Interviewer: The target is a PH domain-containing protein from Thermoactinomycetaceae: MPYSDFIRVKRMEGELLLSQKRNRLGCTLTTRELIFQKPHTSYQVMLSDTLGILPFQLNPTGSMQRWDETGITSPFTQNYYRISASRIFIINRNGRFEREATDLLIPLSDRFIHHLQQHTDLVSIPTS

The starting binder is a nanobody: EVQLVESGGGLVQAGGSLRLSCVASGIIFVEINMAWYRQPPGNERDWVATIKDDRTKYADSVKGRFTVSRDNAKNTLYLQMNSLEPEDTATYYCWDKFAGIWGQGTLVTVSS

Here is the predicted structure of the unmutated complex.
């Protein structure tokens, strides 16, 4: 019997532009929404509530700490972005919850960013 | 600004329980890779537990007594500590892999 631990987002708006899944993270862009899905929790952000999307630099200049999950420091091989939003919705098995103005930190593929750039002016990439 | 703030520490008798909280402010991490560490008085900071999304791992010294969990809606990481022993006395820190940052710590003292 197939089981899914992903939470469905029932009321997607707009036309689907791109949907990608990798490392148990689903990222969906429509003409009106950003939707991020992981096991047991989904995040929904209207593009009209999105203030901006900027690259986020991981800052390892603080002291390196011992990593006990594998005994090694994990390399960072993904590009991360900070999405600023006036509101977001968090969806889990208990319901749909609104959070006031906050930011999301999320890895996004180059393809996903290119689609965002094609359909919005929300992405700011430093020219240097 | 991304900050981690631990709370829930205090004085407890041996055999007791405490629940620590770590609240992230300024950002919600869609991918979770966080850990608890502790620093006993006069000693080095030691790893306690790690949570990577839905996977958890524990140091041998706390297995079966400590449980890490997360409430995504509250952007909060928890450490439930049961059957506390005097050697669990330490300042407990949460750590986030993505930001590479530590919280300020919360002191746990376990008396005999």
């Amino acid at each position: 019997m197939p089981y899914s631990d992903f939470i469905r987002v029932k009321r997607m708006e707009g036309e689907l532009l791109l949907s990608q899944k990798r490392n148990r993270l689903g990222c969906t862009l429509t003409t009106r929404e950003l939707i991020f899905q992981k096991p047991h929790t989904s995040y929904q952000v209207m593009l009209s509530d999105t203030l901006g999307i900027l690259p986020f630099q991981l800052n390892p200049t603080g002291s390196m700490q011992r990593w006990d999950e594998t005994g090694i420091t994990s390399p960072f091989t993904q590009n991360y972005y900070r999405i600023s939003a006036s509101r977001i919705f968090i969806i889990n098995r208990n319901g749909r919850f609104e959070r006031e103005a906050t930011d999301l930190l999320i890895p996004l593929s180059d393809r996903f960013i290119h689609h965002l750039q094609q359909h919005t002016d929300l992405v700011s990439i430093p020219t240097s | 600004e991304v900050q981690l703030v631990e709370s829930g520490g205090g004085l407890v008798q041996a055999g007791g329980s405490l629940r620590l909280s770590c609240v992230a402010s300024g950002i919600i991490f869609v991918e979770i890779n966080m850990a608890w560490y502790r620093q006993p008085p006069g000693n080095e900071r030691d790893w306690v537990a790690t949570i990577k999304d839905d996977r958890t791992k524990y140091a041998d010294s706390v297995k079966g007594r400590f449980t890490v969990s997360r409430d995504n809606a509250k952007n909060t990481l928890y450490l439930q500590m049961n059957s506390l022993e005097p050697e669990d006395t330490a300042t407990y820190y949460c750590w986030d892999k993505f930001a590479g940052i530590w919280g300020q710590g919360t002191l746990v003292t376990v008396s005999s």

How does it sit?

Designer: With each chain numbered sequentially, the binder's CDR1 lies along the target strand from Thr102 to Pro107, pairing backbones with Asp103 and Leu105. CDR2 forms salt bridges with target Lys38 and Arg24, while CDR3 reaches target Leu58, Trp67, Phe76 and Tyr80. Every structure and binding outcome here comes from computation rather than experiment.

Interviewer: Tell me if Trp95→Glu, in CDR3, compromises binding.

Designer: No, predicted binding is intact, and the start remains the current lead. Tryptophan rests against target Trp67, whereas glutamate finds no steady partner, so that contact seems dispensable here.

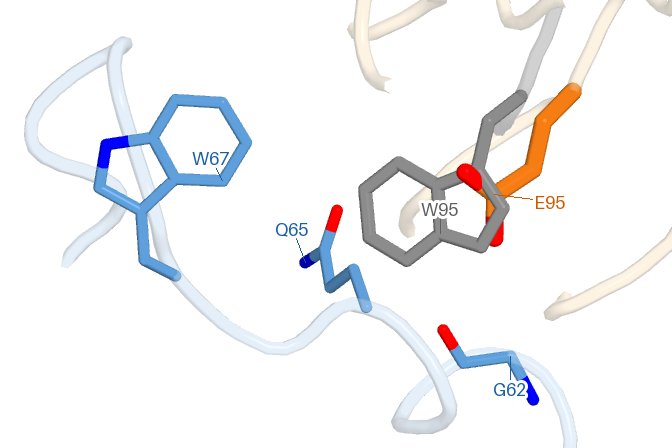
Trp95→Glu near target Gln65 and Trp67, with the old side chain gray, the new one orange and target residues blue. Dashes in these pictures mark polar contacts in a single prediction; a bond that most other predictions lack is treated as absent in the text.

Interviewer: Does the CDR1 variant Phe29→Arg bind less well than the current lead?

Designer: Yes, less well in the prediction. Phenylalanine lies against target Leu105, but with arginine the binder has no reliable placement. A positive charge may be unwelcome here.

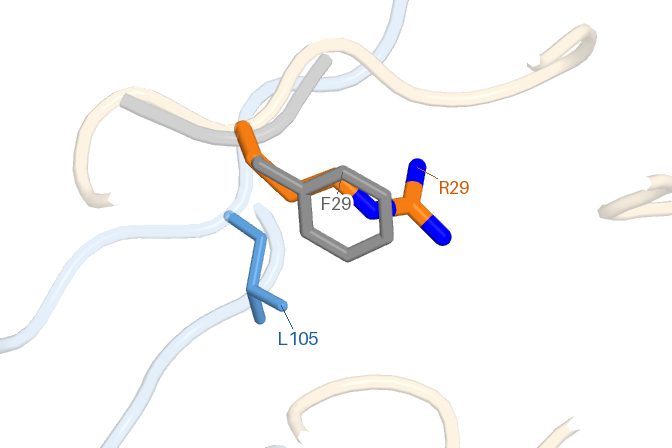
Phe29→Arg beside target Leu105.

Interviewer: Does Gly26→Asp, in CDR1, weaken or strengthen binding?

Designer: Neither; predicted binding is steady. Glycine's backbone hydrogen-bonds to target Arg82. Aspartate only grazes Arg82 and Asp103, forming no salt bridge, and is not kept.

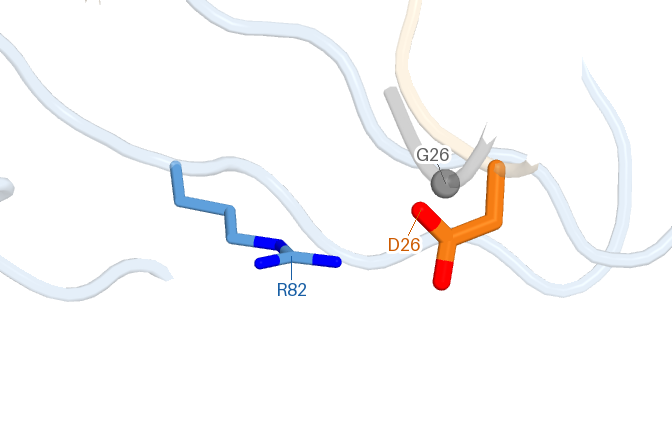
Gly26→Asp beside target Arg82.

Interviewer: True or false: Phe98→Leu, in CDR3, strengthens binding.

Designer: True, predicted binding improves, and this becomes the current lead. Leucine keeps phenylalanine's contacts with target Leu58, Tyr80 and Leu105, adding Phe76 and a backbone hydrogen bond with Asn59. The smaller side chain probably settles better into this hydrophobic patch.

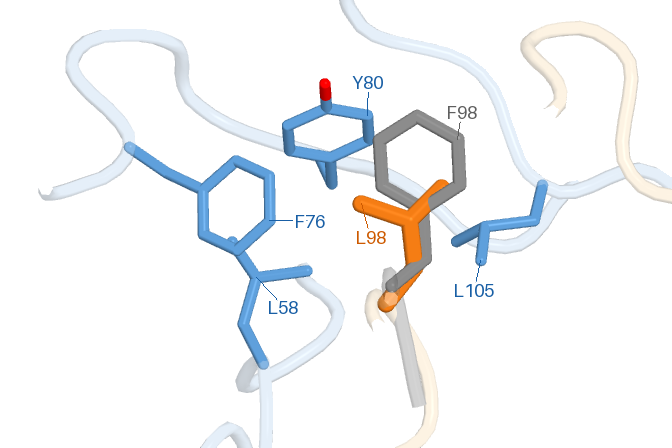
Phe98→Leu among target Leu58, Phe76, Tyr80 and Leu105.

Interviewer: Is the CDR1 variant Ile27→Arg a stronger binder than the current lead?

Designer: No, it is predicted to be much weaker. Isoleucine fits against target Arg82 and the Asp103 to Leu105 stretch. With arginine the pose becomes uncertain, perhaps because a long, charged side chain cannot replace that snug packing.

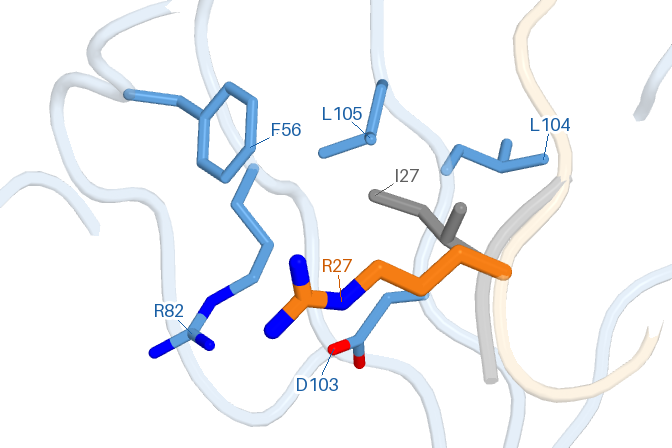
Ile27→Arg near target Arg82, Asp103, Leu104 and Leu105.

Interviewer: Does Ile27→Gln, together with Thr50→Pro in CDR2, hurt binding?

Designer: Yes, it hurts predicted binding badly, leaving no dependable pose. Glutamine puts a polar group where isoleucine packs. Thr50 only brushes target Asp68 and Thr70, but proline could distort the binder's backbone, so either mutation may be responsible.

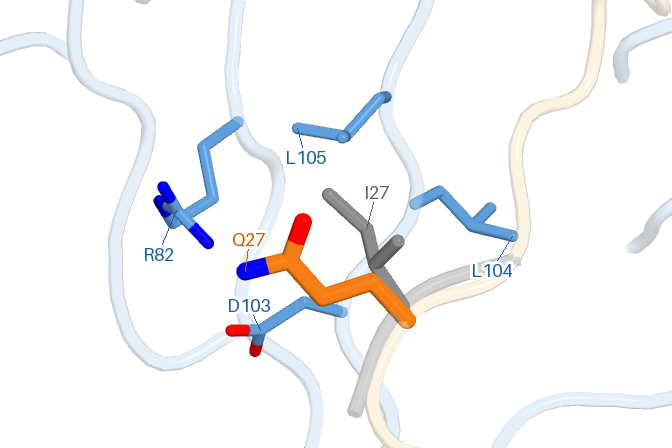
Ile27→Gln near target Arg82, Asp103, Leu104 and Leu105.

Interviewer: Tell me if Ile28→Asp, in CDR1, compromises binding.

Designer: Yes, predicted binding is severely compromised. Isoleucine sits against target Tyr43, Thr102 and Leu104. Aspartate keeps the backbone pairing and gains a salt bridge with Arg99 and a hydrogen bond to Thr102, but loses Tyr43. Those bonds apparently cannot repay putting a charge on a largely hydrophobic surface.

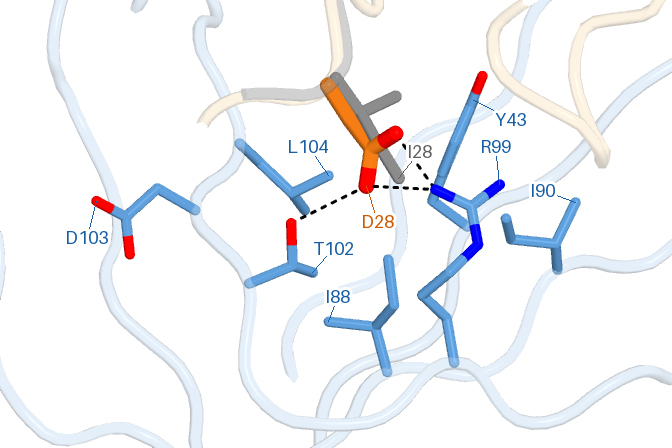
Ile28→Asp among target Tyr43, Arg99, Thr102 and Leu104.

Interviewer: With Glu31→Gly in CDR1 and Ala99→Glu in CDR3, does the design bind less well?

Designer: Yes, far less well in the model, and its placement is unreliable. Glycine removes a side chain that touches target Leu25 and Pro107 and hydrogen-bonds to Tyr80. Ala99, which skims target Phe56 and Asn59, becomes charged. The effects cannot be separated.

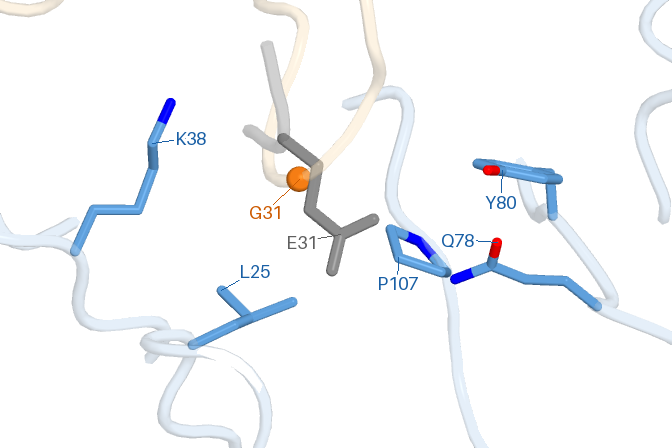
Glu31→Gly near target Leu25, Tyr80 and Pro107.

Interviewer: Does Asp53→Trp, in CDR2, weaken or strengthen binding?

Designer: It weakens predicted binding. Aspartate's salt bridge with target Lys38 disappears, and tryptophan makes only glancing contact with Asn23 and Arg24. This basic patch seems to prefer charge to bulk.

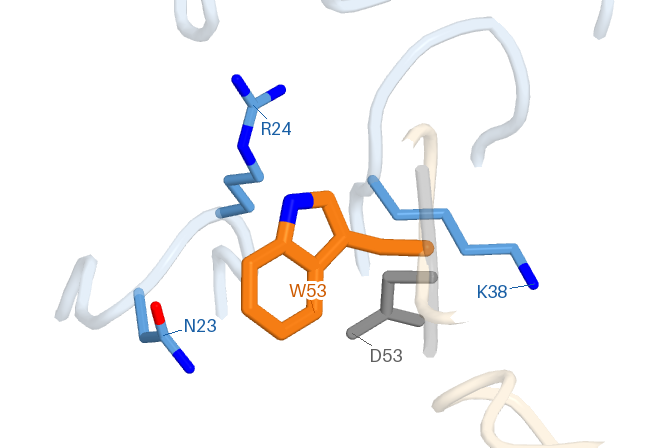
Asp53→Trp near target Asn23, Arg24 and Lys38.

Interviewer: True or false: Phe29→Glu, with Lys52→Glu in CDR2, strengthens binding.

Designer: True, predicted binding improves, and both enter the current lead. Glu29 still lies against target Leu105, so a ring is not required there. Glu52 reaches target Ile72, where lysine has no steady partner. Added negative charge may suit the target's basic residues, but neither mutation can be credited alone.

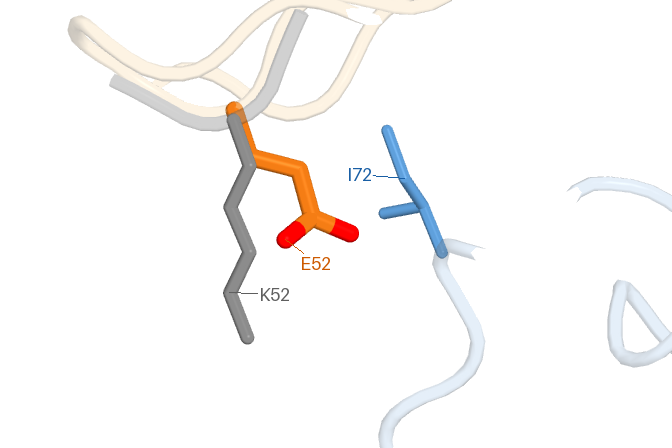
Lys52→Glu beside target Ile72.

Interviewer: Is the Leu98→Trp variant a stronger binder than the current lead?

Designer: No, it is expected to be far weaker. Tryptophan keeps target Leu58 and Leu105 but loses Phe76 and Tyr80, suggesting it is too large for leucine's place.

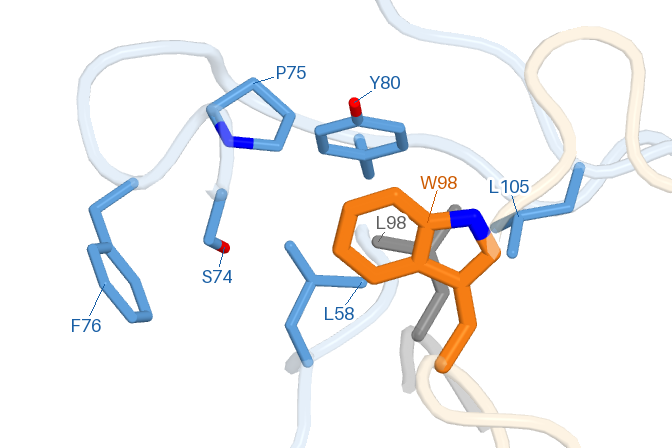
Leu98→Trp among target Leu58, Phe76, Tyr80 and Leu105.

Interviewer: Does Glu31→Asp hurt binding?

Designer: No, predicted binding is essentially unchanged, and Glu31 stays. The shorter acid keeps target Tyr80 and Pro107, trading contact with Leu25 for a salt bridge with Lys38.

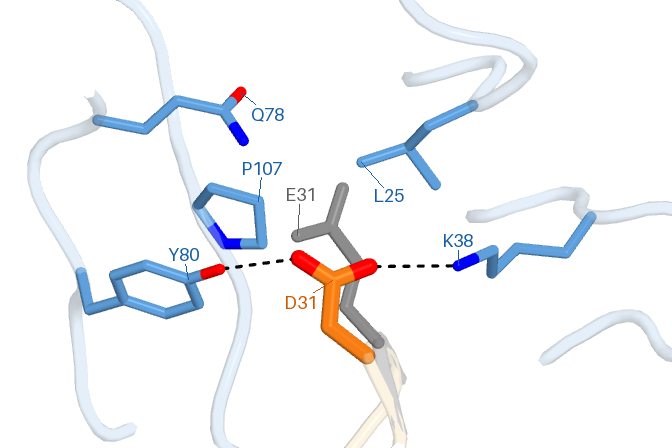
Glu31→Asp near target Leu25, Lys38, Tyr80 and Pro107.

Interviewer: Tell me if the reversal Leu98→Phe compromises binding.

Designer: Yes, predicted binding suffers. Both side chains touch target Leu58, Phe76, Tyr80 and Leu105, so the contacts don't explain it, though it agrees with the earlier preference for leucine.

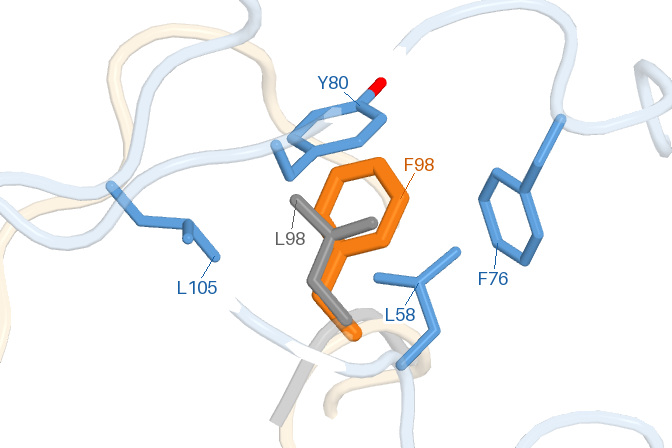
Leu98→Phe among target Leu58, Phe76, Tyr80 and Leu105.

Interviewer: Does the Ala99→Leu variant bind less well than the current lead?

Designer: No, it is predicted to bind better and becomes the current lead. Alanine scarcely reaches target Phe56, while leucine packs against it. That hydrophobic contact likely outweighs binder Ile28 slipping off target Tyr43, and binder Glu52 off target Ile72.

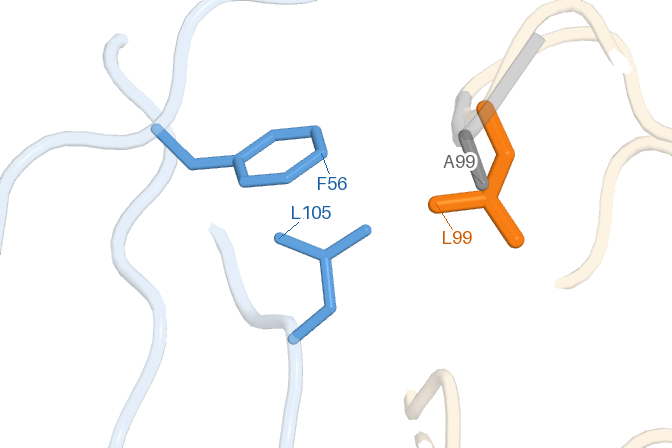
Ala99→Leu near target Phe56 and Leu105.

Interviewer: With Leu99 in place, does Leu98→Trp weaken or strengthen binding?

Designer: It weakens predicted binding. Tryptophan holds target Leu58 and the backbone bond with Asn59 but gives up Phe76, Tyr80 and Leu105, again suggesting excess bulk.

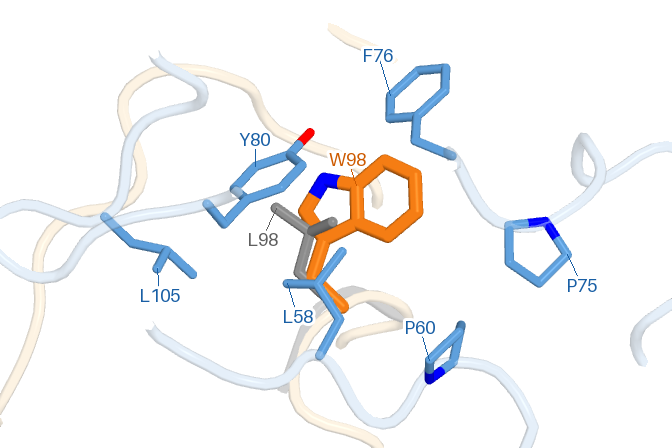
Leu98→Trp near target Leu58, Phe76, Tyr80 and Leu105.

Interviewer: True or false: Gly26→Pro strengthens binding.

Designer: False; predicted binding gets weaker. The backbone hydrogen bond moves from target Arg82 to Asp103. Binder Ile28 also loses target Arg99, and binder Glu31 its bond to target Tyr80, so proline's rigidity may disturb the whole loop.

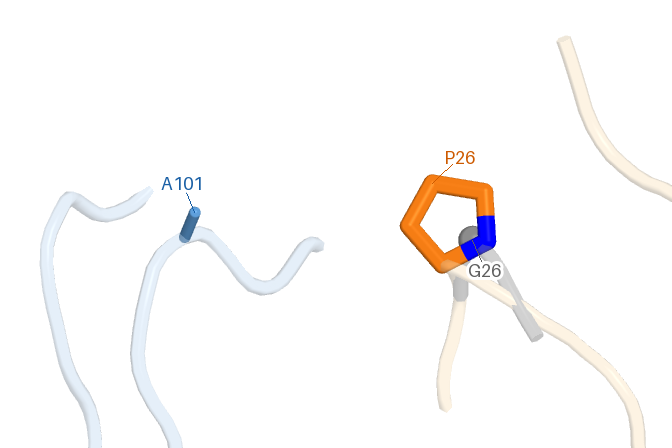
Gly26→Pro near target Ala101.

Interviewer: Is the CDR3 variant Gly100→Val a stronger binder than the current lead?

Designer: No, it is computed to be much weaker. Glycine hardly meets target Asn59. Valine reaches Leu105, but the binder shifts and CDR1 loses backbone hydrogen bonds to target Arg82 and Lys38. The original pose probably has little room for a branched side chain here.

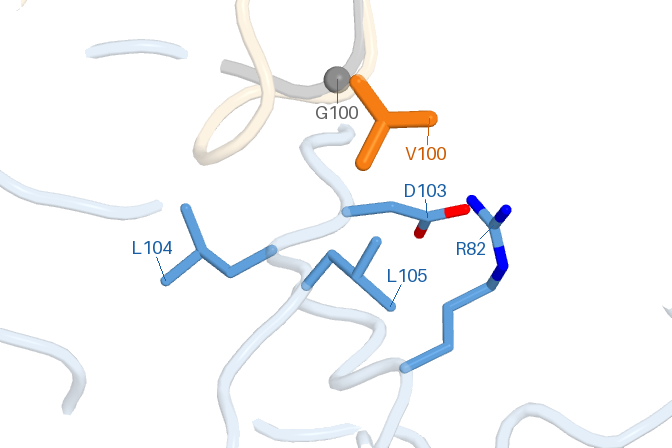
Gly100→Val near target Arg82, Asp103, Leu104 and Leu105, with the old binder overlaid on the new pose.

Interviewer: Does Ile28→Leu, together with Glu52→Lys, hurt binding?

Designer: Yes, it hurts predicted binding. Leu28 keeps the backbone pairing but exchanges target Arg99 for Tyr43. Lys52 lacks the hydrogen bond that glutamate now makes to target Thr73, and binder Leu98 loses target Leu105. Either mutation could account for the decline.

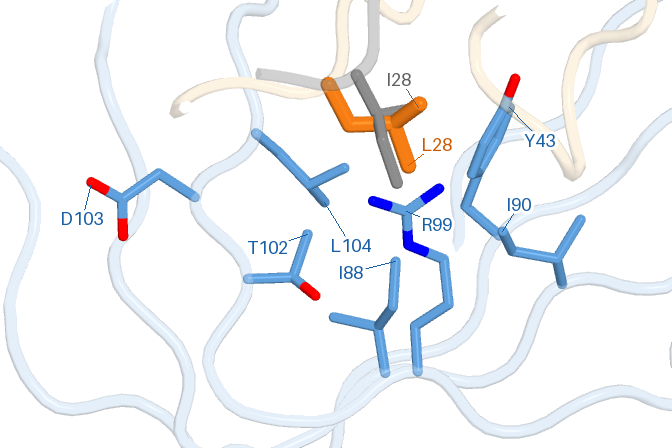
Ile28→Leu among target Tyr43, Arg99, Thr102 and Leu104.

Interviewer: Which design is best overall?

Designer: The one carrying Phe29→Glu, Lys52→Glu, Phe98→Leu and Ala99→Leu. It has a confidently modelled interface and is predicted to bind far better than the start.

Its sequence is: EVQLVESGGGLVQAGGSLRLSCVASGIIEVEINMAWYRQPPGNERDWVATIEDDRTKYADSVKGRFTVSRDNAKNTLYLQMNSLEPEDTATYYCWDKLLGIWGQGTLVTVSS

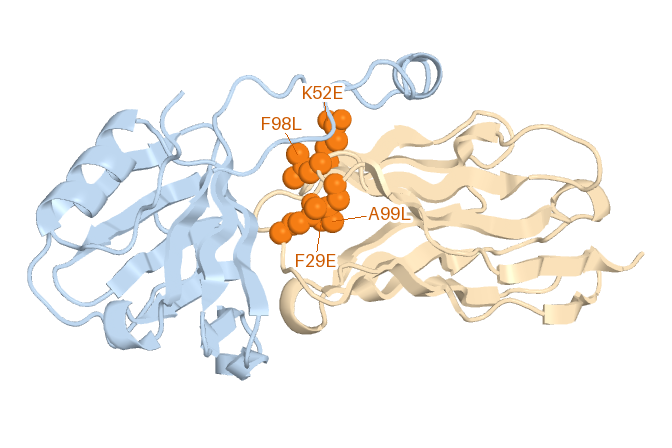
The final complex, with the target pale blue, the binder pale orange and side chains that differ from the start as orange spheres.

Interviewer: What does this target want from a binder?

Designer: The predictions favor a CDR1 whose backbone pairs with target Asp103 and Leu105, with hydrophobic Ile27, Ile28 and Val30 packed along that strand. In CDR3, they favor Leu98 among target Leu58, Phe76, Tyr80 and Leu105, Leu99 against target Phe56, and a small Gly100.

Acids suit the surrounding binder positions: Asp53 opposite target Lys38, and either glutamate or aspartate at 31 beside target Tyr80. Glu29 and Glu52 are supported as a pair.

The predictions argue against arginine at binder positions 27 and 29, aspartate at 28, proline at 26, tryptophan at 53, aromatic rings at 98 and valine at 100. Here, a new contact counts for little if it costs the central packing or shifts the pose.